Mutating a minibinder against a DUF3447 protein

The target is a DUF3447 domain-containing protein from Trichomonas vaginalis, possibly just one domain of it.

Target sequence: MSNQDIHSNKYSELRNTHKYYIEIYNALYQLKTEKEEELKSIYEMIKTELIDSNKYPSKDIIEDILQIIPYNNRYTKSYLFLAKLFIDEYHVEEVNGIPNISNFLFYKEYGIKIDKSSDFGKDDIKNLDVHTENTIYRAIMNNDLERFITFTEIDGFDKDQKLESGLYPYSYEGYSLLELCCYHGAVDCFKLLRTKCSSEITQKCLEFSFLGGNPEIMS

The starting binder, 86 residues long: MMNMYQHFDFYGRQIGRIDKYVSDKDRTLEELETQRLFLKIMEEDFKKESKNHPEFKEYIKAVLSDFSSLMRKINRLIKKKKEEEQ

Folding the sequences together gives this model.
């Protein structure tokens, strides 16, 4: 077997490994289910294909899942549930290097400070009640156009409002309503803001919509 | 499909995982060379995936800088390991 043949085989193996990681991360980052049955199915796939085959440490999977939360916060409870399944199965006592917000949310849900090196970064965990029932932000999160319209028709509606929340990554400069629509893929709310409020498409809008988000938003 | 922040986070985590792996002083030359090849494959795919999105130039530049920094580190580790095995 020549050195070229050995390199070609190793190259193919590594390319397949990278492709498989992309597929797994795509499924996790683009999670769109709250159903326990579907979450358990995802858990079993990862368990069988990555952990029990010794390709990926269970601790790393848990850290990856919890890292994702700020980037798809609509499904926070789903990610927490999924992480808990691995924690319980593999008896993981602590993880490291997860976002402070994820550590706080896990503690709030299950009573466990899973990353013991974190002090819950006080500025990172501010303003967490932004998706409650009577908020414009929940209407955006769910692409609830009827509810969204109601908020836009209230006297004093500020089309230029900005949201700073620990639930969103890098939120210290604030996100516009249009940027939040891009984050959540709220196409109907997005279109309304564009037509009725002439809201500006910013660089953040493009960043959130890119890579197979909603094509209509990326127009 | 991942949005840009998710895309950046994915590659950042994979780069960090390789960095941790190669930083173990007990790694063999073959293990280091394998990770160098893996890092090149990841960089090729990242460039391909980001090619048609010049609006994200600064993010792309930051990720490519991380690839370059780790590549330089791995090359130094490989050179050191070759000298030790003489």
């Amino acid at each position: 077997m020549s050195n070229q043949d050995i390199h070609s085989n190793k190259y193919s193996e590594l390319r397949n490994t990278h492709k498989y990681y992309i597929e797994i991360y795509n499924a996790l980052y683009q999670l769109k289910t709250e159903k326990e049955e579907e979450l358990k199915s995802i858990y079993e796939m990862i368990k069988t294909e990555l952990i029990d085959s010794n390709k990926y440490p269970s601790k790393d999977i848990i850290e990856d899942i919890l890292q994702i939360i700020p980037y798809n916060n609509r499904y926070t409870k789903s990610y927490l549930f999924l992480a808990k399944l691995f924690i319980d199965e593999y008896h993981v006592e602590e993880v490291n290097g997860i976002p402070n917000i994820s550590n706080f949310l896990f503690y709030k849900e299950y009573g466990i400070k899973i990353d013991k090196s974190s002090d819950f970064g006080k500025d990172d965990i501010k303003n967490l009640d932004v998706h409650t029932e009577n908020t414009i932000y929940r209407a955006i999160m769910n692409n609830d156009l009827e509810r969204f319209i109601t908020f836009t028709e209230i006297d004093g509606f500020d089309k230029d409002q900005k949201l700073e929340s620990g639930l969103y990554p890098y939120s210290y400069e604030g996100y516009s309503l249009l940027e939040l629509c891009c984050y959540h893929g709220a196409v109907d709310c997005f279109k309304l803001l564009r037509t009725k409020c002439s809201s500006e498409i910013t660089q953040k809008c493009l960043e959130f919509s890119f890579l197979g988000g909603n094509p209509e938003i990326m127009s | 499909m991942m949005n840009m922040y998710q895309h950046f986070d994915f590659y950042g985590r994979q780069i960090g995982r390789i960095d941790k792996y190669v930083s173990d002083k007990d790694r063999t030359l073959e293990e280091l060379e394998t990770q160098r090849l893996f890092l090149k494959i990841m960089e090729e795919d990242f460039k391909k995936e980001s090619k048609n999105h010049p609006e994200f130039k600064e993010y792309i530049k930051a990720v490519l800088s991380d690839f370059s920094s780790l590549m330089r580190k791995i090359n130094r580790l490989i050179k050191k390991k070759k000298e030790e095995e003489q």

The target's site includes a helical face bearing Leu14, His18, Tyr21, Tyr25 and Tyr29, an acidic patch at Asp60 and Asp64, and a stretch from Glu207 to Leu211. All structures and binding outcomes here come from computer prediction, and none is measured. Each candidate mutates the baseline, meaning the best binder so far.

Does p.Glu44Pro, in helix 2, leave predicted binding unchanged?

Result: Yes, about unchanged. Proline gives up glutamate's salt bridge to target Arg15 and finds no lasting partner, which suggests that the bridge is dispensable.

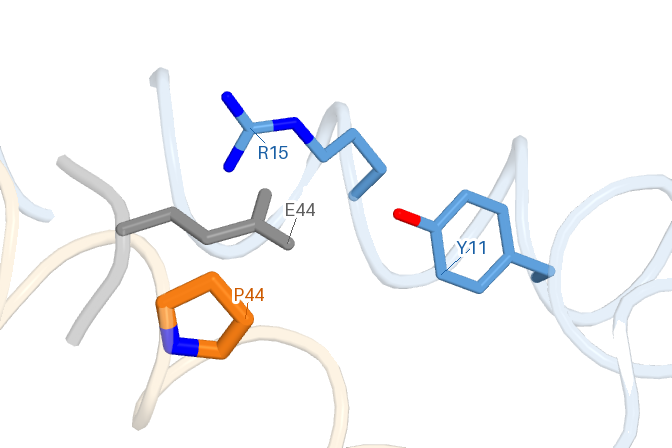
The p.Glu44Pro mutation beside target Tyr11 and Arg15, with the old side chain gray, the new orange and target residues blue. These views use one predicted model apiece and draw its polar contacts as dashes; the text counts only contacts that most of the models share.

If the baseline acquires p.Met2Glu in the opening loop and p.Ile41Lys in helix 2, which way does predicted binding move?

Result: Far downward, most likely. Met2 lies against target Tyr29, and Ile41 against target Tyr11, Leu14 and Arg15. Charges may suit these packing positions poorly, but no reliable bound arrangement emerges, and neither mutation can be singled out.

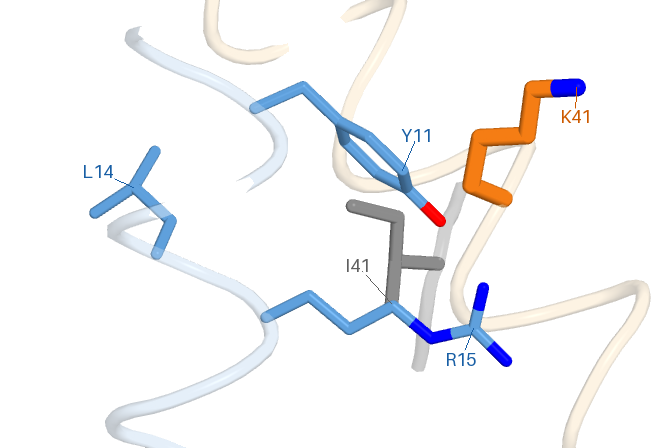
The p.Ile41Lys mutation with target Tyr11, Leu14 and Arg15.

Could p.Asn3Arg in the opening loop, p.Tyr11Phe in helix 1 and p.Ile41Val weaken the interaction?

Result: Unlikely; it is predicted to stay similar. The binder shifts, and Arg3 meets target Phe210 instead of Phe208. Phe11 retains target His18 and adds Ile22, while Val41 keeps isoleucine's partners, consistent with both preserving their chemical character.

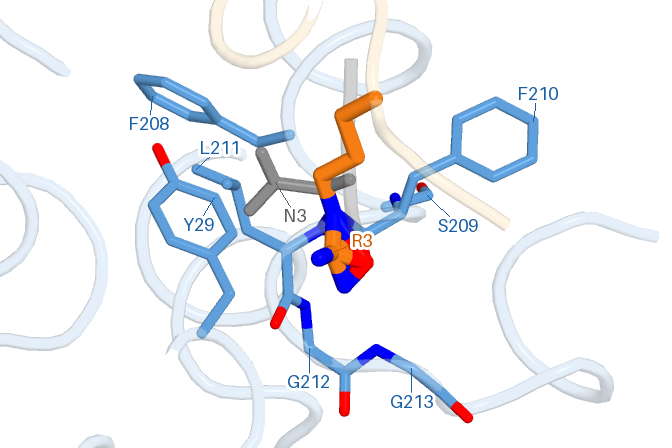
The p.Asn3Arg mutation with target Phe208 and Phe210.

Is it true that p.Met1Ser, at the binder's tip, would leave binding unaffected?

Result: No, predicted binding rises, and this becomes the baseline. Methionine rests on target Leu211 and Gly212, its backbone hydrogen-bonded to Gln30. The small serine only grazes target Asn26, Gln30 and Phe210, and binder Arg17 loses its salt bridges. These contacts do not explain the gain.

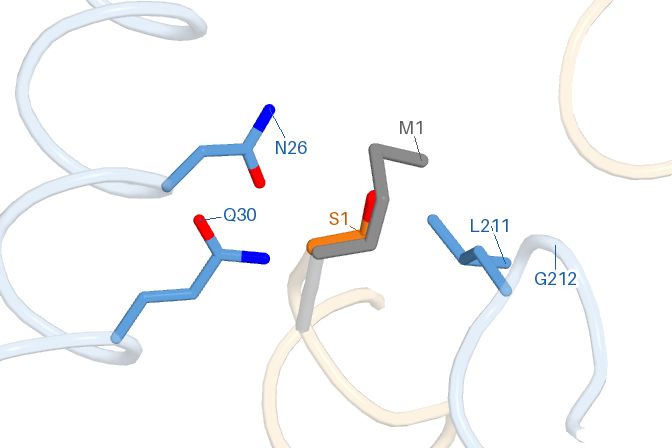
The p.Met1Ser mutation with target Asn26, Gln30, Leu211 and Gly212.

Does p.Glu44Thr leave predicted binding unchanged?

Result: Yes, essentially. Like proline, threonine drops the salt bridge to target Arg15 without evident cost.

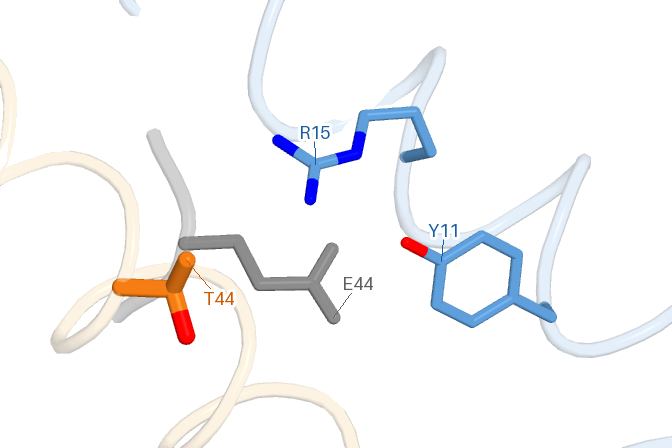
The p.Glu44Thr mutation with target Tyr11 and Arg15.

Suppose the baseline acquires p.Arg13Tyr in helix 1, with p.Met42Ala and p.Glu44Arg in helix 2: where does predicted binding go?

Result: Sharply downward. The candidate cannot be placed with confidence. The mutations remove Arg13's charge pairing with target Asp64, shorten a side chain resting on target His18, and put a positive charge where target Arg15 might repel it. Any could contribute.

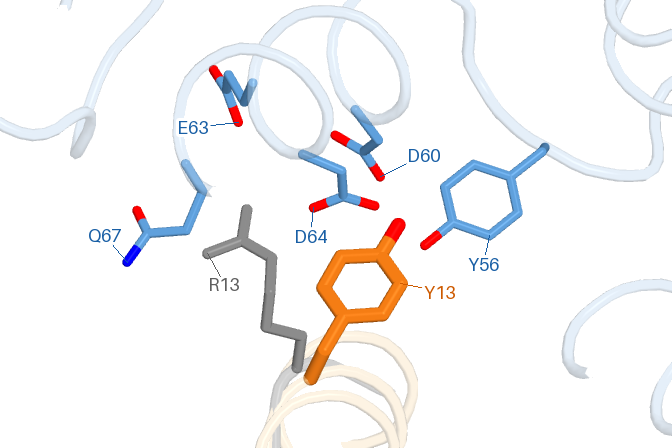
The p.Arg13Tyr mutation, overlaid on the baseline's pose, with target Asp64 and Gln67.

Could p.Tyr59His, in helix 3, weaken the interaction?

Result: Unlikely; predicted binding stays similar. The shorter histidine loses tyrosine's hydrogen bond to target Glu207, so that bond appears to add little.

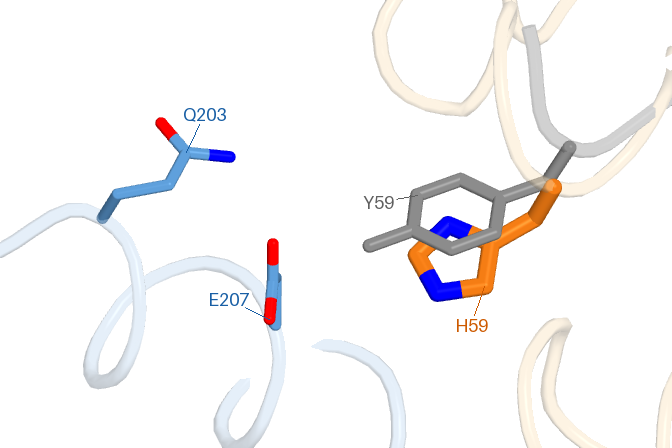
The p.Tyr59His mutation with target Gln203 and Glu207.

Is it true that p.Tyr5Met, in helix 1, would leave binding unaffected?

Result: Yes, the prediction is essentially unaffected. Methionine keeps target Tyr71 and the backbone hydrogen bond to Glu207, trading packing against Tyr170 for Glu207 and Phe208. An aromatic ring seems optional here.

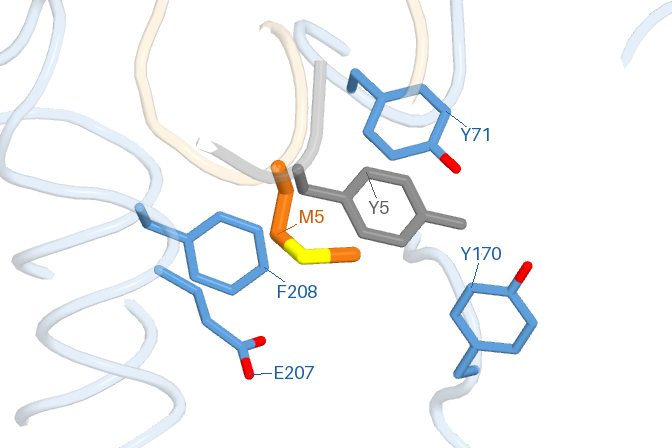
The p.Tyr5Met mutation with target Tyr71, Tyr170, Glu207 and Phe208.

Does p.Phe38Ala, in helix 2, leave predicted binding unchanged?

Result: No, it goes down. The phenyl ring covers target Leu14, Thr17, His18 and Tyr21, whereas alanine scarcely reaches Leu14. Binder Tyr11 also loses target His18. Lost packing is the likely cause, and the return of binder Arg17's salt bridges does not compensate.

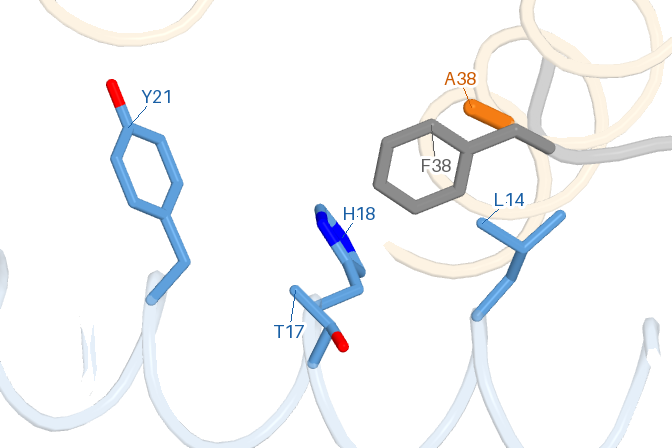
The p.Phe38Ala mutation with target Leu14, Thr17, His18 and Tyr21.

If the baseline takes on p.Tyr5Ile and p.Asp9His in helix 1, plus p.Tyr59Arg, which way does predicted binding move?

Result: Upward, most likely, and all three carry forward. Where Asp9 only brushes target Tyr29 and Gln67, His9 lies against both and Tyr71, and hydrogen-bonds to Tyr29. A polar ring plausibly suits this tyrosine-lined spot. Ile5 sits against target Tyr71 and Phe208, and Arg59 replaces a hydrogen bond to target Glu207 with a salt bridge. Their separate contributions are unknown.

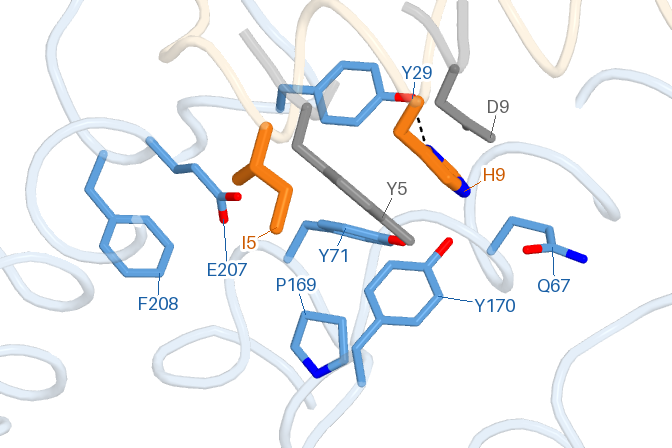
The p.Tyr5Ile and p.Asp9His mutations with target Tyr29, Gln67, Tyr71 and Phe208.

Could p.Arg13Gln and p.Arg17His, both in helix 1, weaken the interaction?

Result: Unlikely; they are predicted to strengthen it, and both join the baseline. Gln13 swaps a salt bridge to target Asp64 for a hydrogen bond. His17 loses arginine's hydrogen bond to target Tyr56 but stays against it and bonds to Asp60 and Asp64. Binder Lys20 gains a salt bridge to target Asp60. Together, the shorter polar side chains may fit this acidic patch more closely.

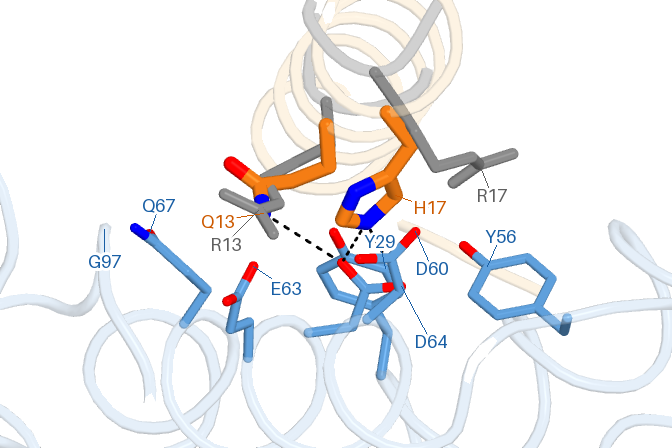
The p.Arg13Gln and p.Arg17His mutations with target Tyr56, Asp60 and Asp64.

Is it true that p.Glu55His, in the loop before helix 3, would leave binding unaffected?

Result: Yes, computed binding is much the same. The hydrogen bond to target Gln203 uses the binder's backbone and survives, while added packing against target Leu206 brings no clear benefit.

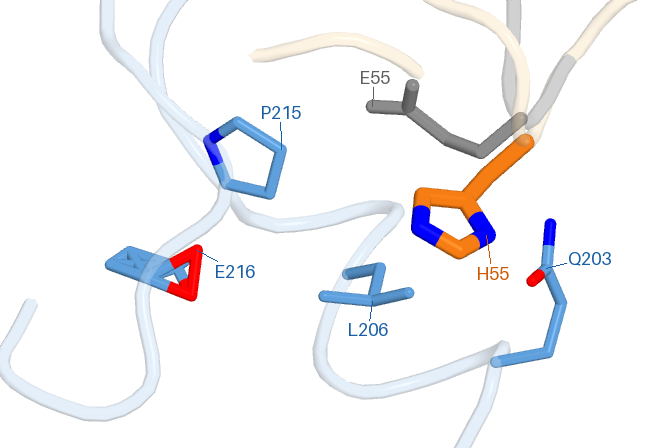
The p.Glu55His mutation with target Gln203 and Leu206.

Does p.Phe56His, in the same loop, leave predicted binding unchanged?

Result: Yes, roughly, so the baseline stands. Histidine keeps phenylalanine's contacts with target Leu206 and Glu207 and adds a hydrogen bond to the Leu206 backbone. Either ring seems to serve.

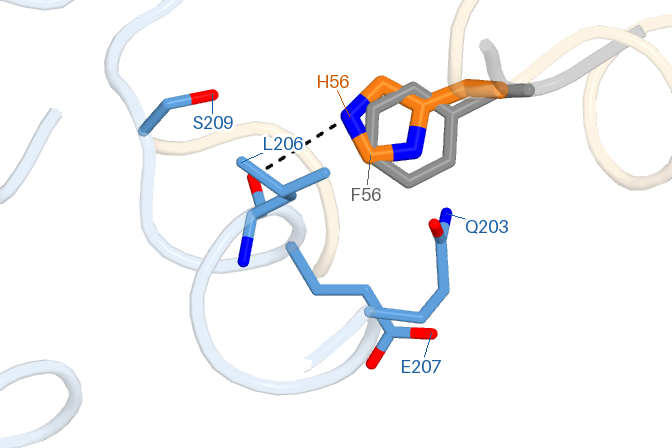
The p.Phe56His mutation with target Leu206 and Glu207.

Imagine adding p.Ser1Leu and p.Met2Phe, with p.Phe10Val in helix 1: which way would predicted binding move?

Result: Steeply downward. The binder shifts, with Leu1 reaching target Met218. Phe2 loses methionine's hold on target Tyr25, Asn26 and Tyr29 and its backbone bond to Leu211. Val10, though smaller than phenylalanine, still meets target Tyr21, Ile22, Tyr25 and Tyr29, but loses a backbone hydrogen bond to Tyr29. A displaced loop and thinner packing may both matter.

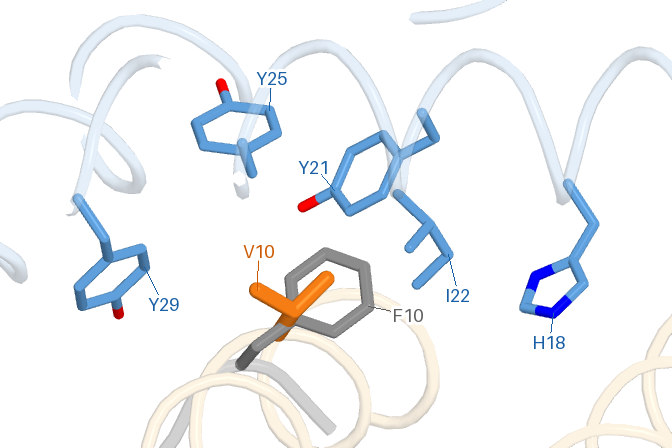
The p.Phe10Val mutation with target Tyr21, Ile22, Tyr25 and Tyr29.

Could p.Tyr11Glu with p.Arg59Asn weaken the interaction?

Result: Yes, it is expected to weaken. Glu11 loses the ring contact with target His18, Asn59 loses the salt bridge to target Glu207, and binder Met2 and Met4 lose backbone bonds. Since histidine at position 59 is tolerated earlier, the missing ring is a suspect, though it is not tested alone.

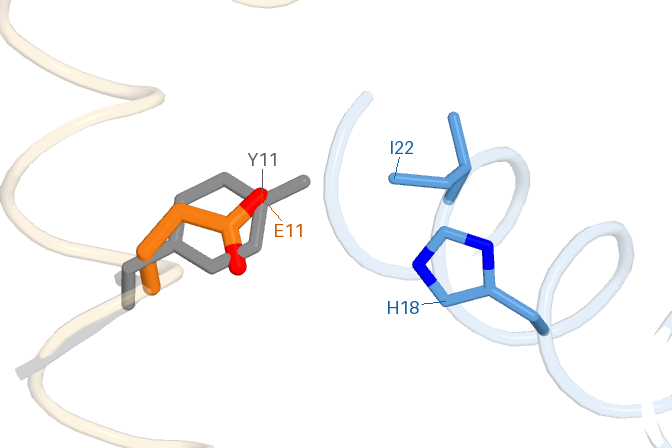
The p.Tyr11Glu mutation with target His18 and Ile22.

Is it true that p.Gln6Asp in helix 1 and p.His53Glu in the loop after helix 2 would leave binding unaffected?

Result: No, predicted binding drops. Asp6 keeps the hydrogen bond to target Gln30 but loses those to the backbone of Tyr29 and Tyr71, perhaps because it is shorter and lacks glutamine's amide donor. Glu53 gives up histidine's contact with the nonpolar target Leu211. Either loss could matter.

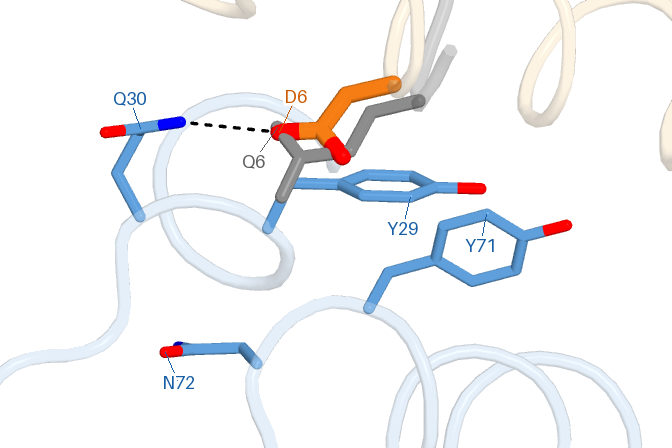
The p.Gln6Asp mutation with target Tyr29, Gln30 and Tyr71.

Do p.His9Phe, p.Phe10His and p.Tyr11Pro leave predicted binding unchanged?

Result: No, it falls a long way. The binder repositions: Phe9 leaves histidine's hydrogen-bond partners, target Tyr29 and Gln67, for Phe210 and Leu211. His10 loses target Tyr21, Ile22 and Tyr25, and Pro11 loses target His18. Proline may also distort helix 1, but the effects cannot be separated.

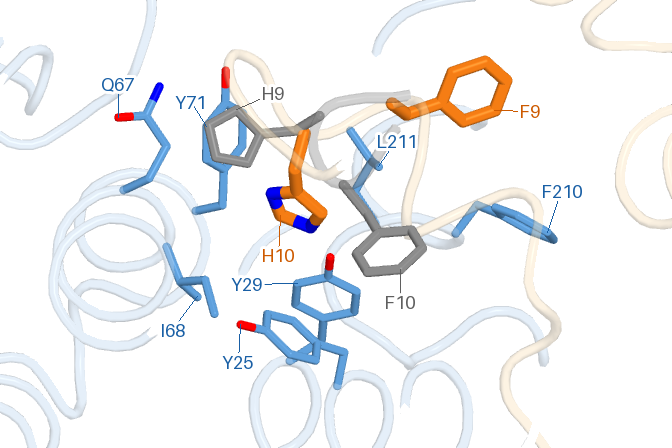
The p.His9Phe and p.Phe10His mutations with target Tyr25, Tyr29, Gln67 and Phe210.

The best design carries p.Met1Ser, p.Tyr5Ile, p.Asp9His, p.Arg13Gln, p.Arg17His and p.Tyr59Arg, and is predicted to bind far better than the start.

Final sequence: SMNMIQHFHFYGQQIGHIDKYVSDKDRTLEELETQRLFLKIMEEDFKKESKNHPEFKERIKAVLSDFSSLMRKINRLIKKKKEEEQ

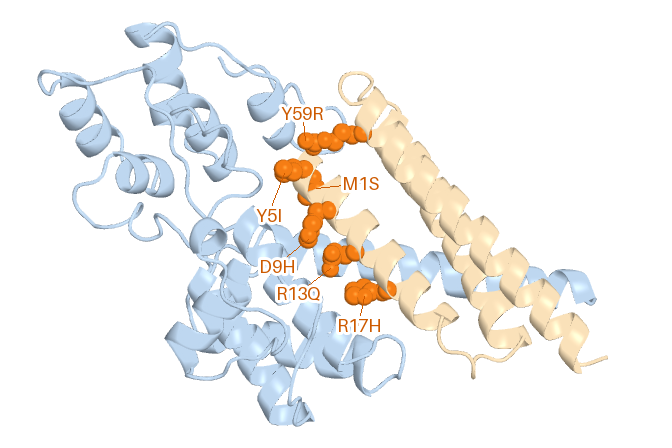
The final complex, with the target pale blue, the binder pale orange and mutated side chains as orange spheres.

On the target's helical face, the predictions favor large nonpolar or aromatic binder side chains. The clearest case is Phe38, while combined mutations suggest keeping Met2, Phe10, a ring at 11 and a branched nonpolar residue at 41. Along helix 1 they favor side chains that both pack and hydrogen-bond: Gln6 and His9 near target Tyr29, and Gln13 with His17 at the acidic patch. Binder Ser1 is favored on its own, and Ile5 and Arg59 in company with His9.

Binder positions 44, 55 and 56 tolerate the single mutations tried. The predictions disfavor cutting Phe38 down to alanine, along with combinations that put charges at packing positions, shorten Gln6, replace Phe10, put proline in helix 1 or set arginine opposite target Arg15.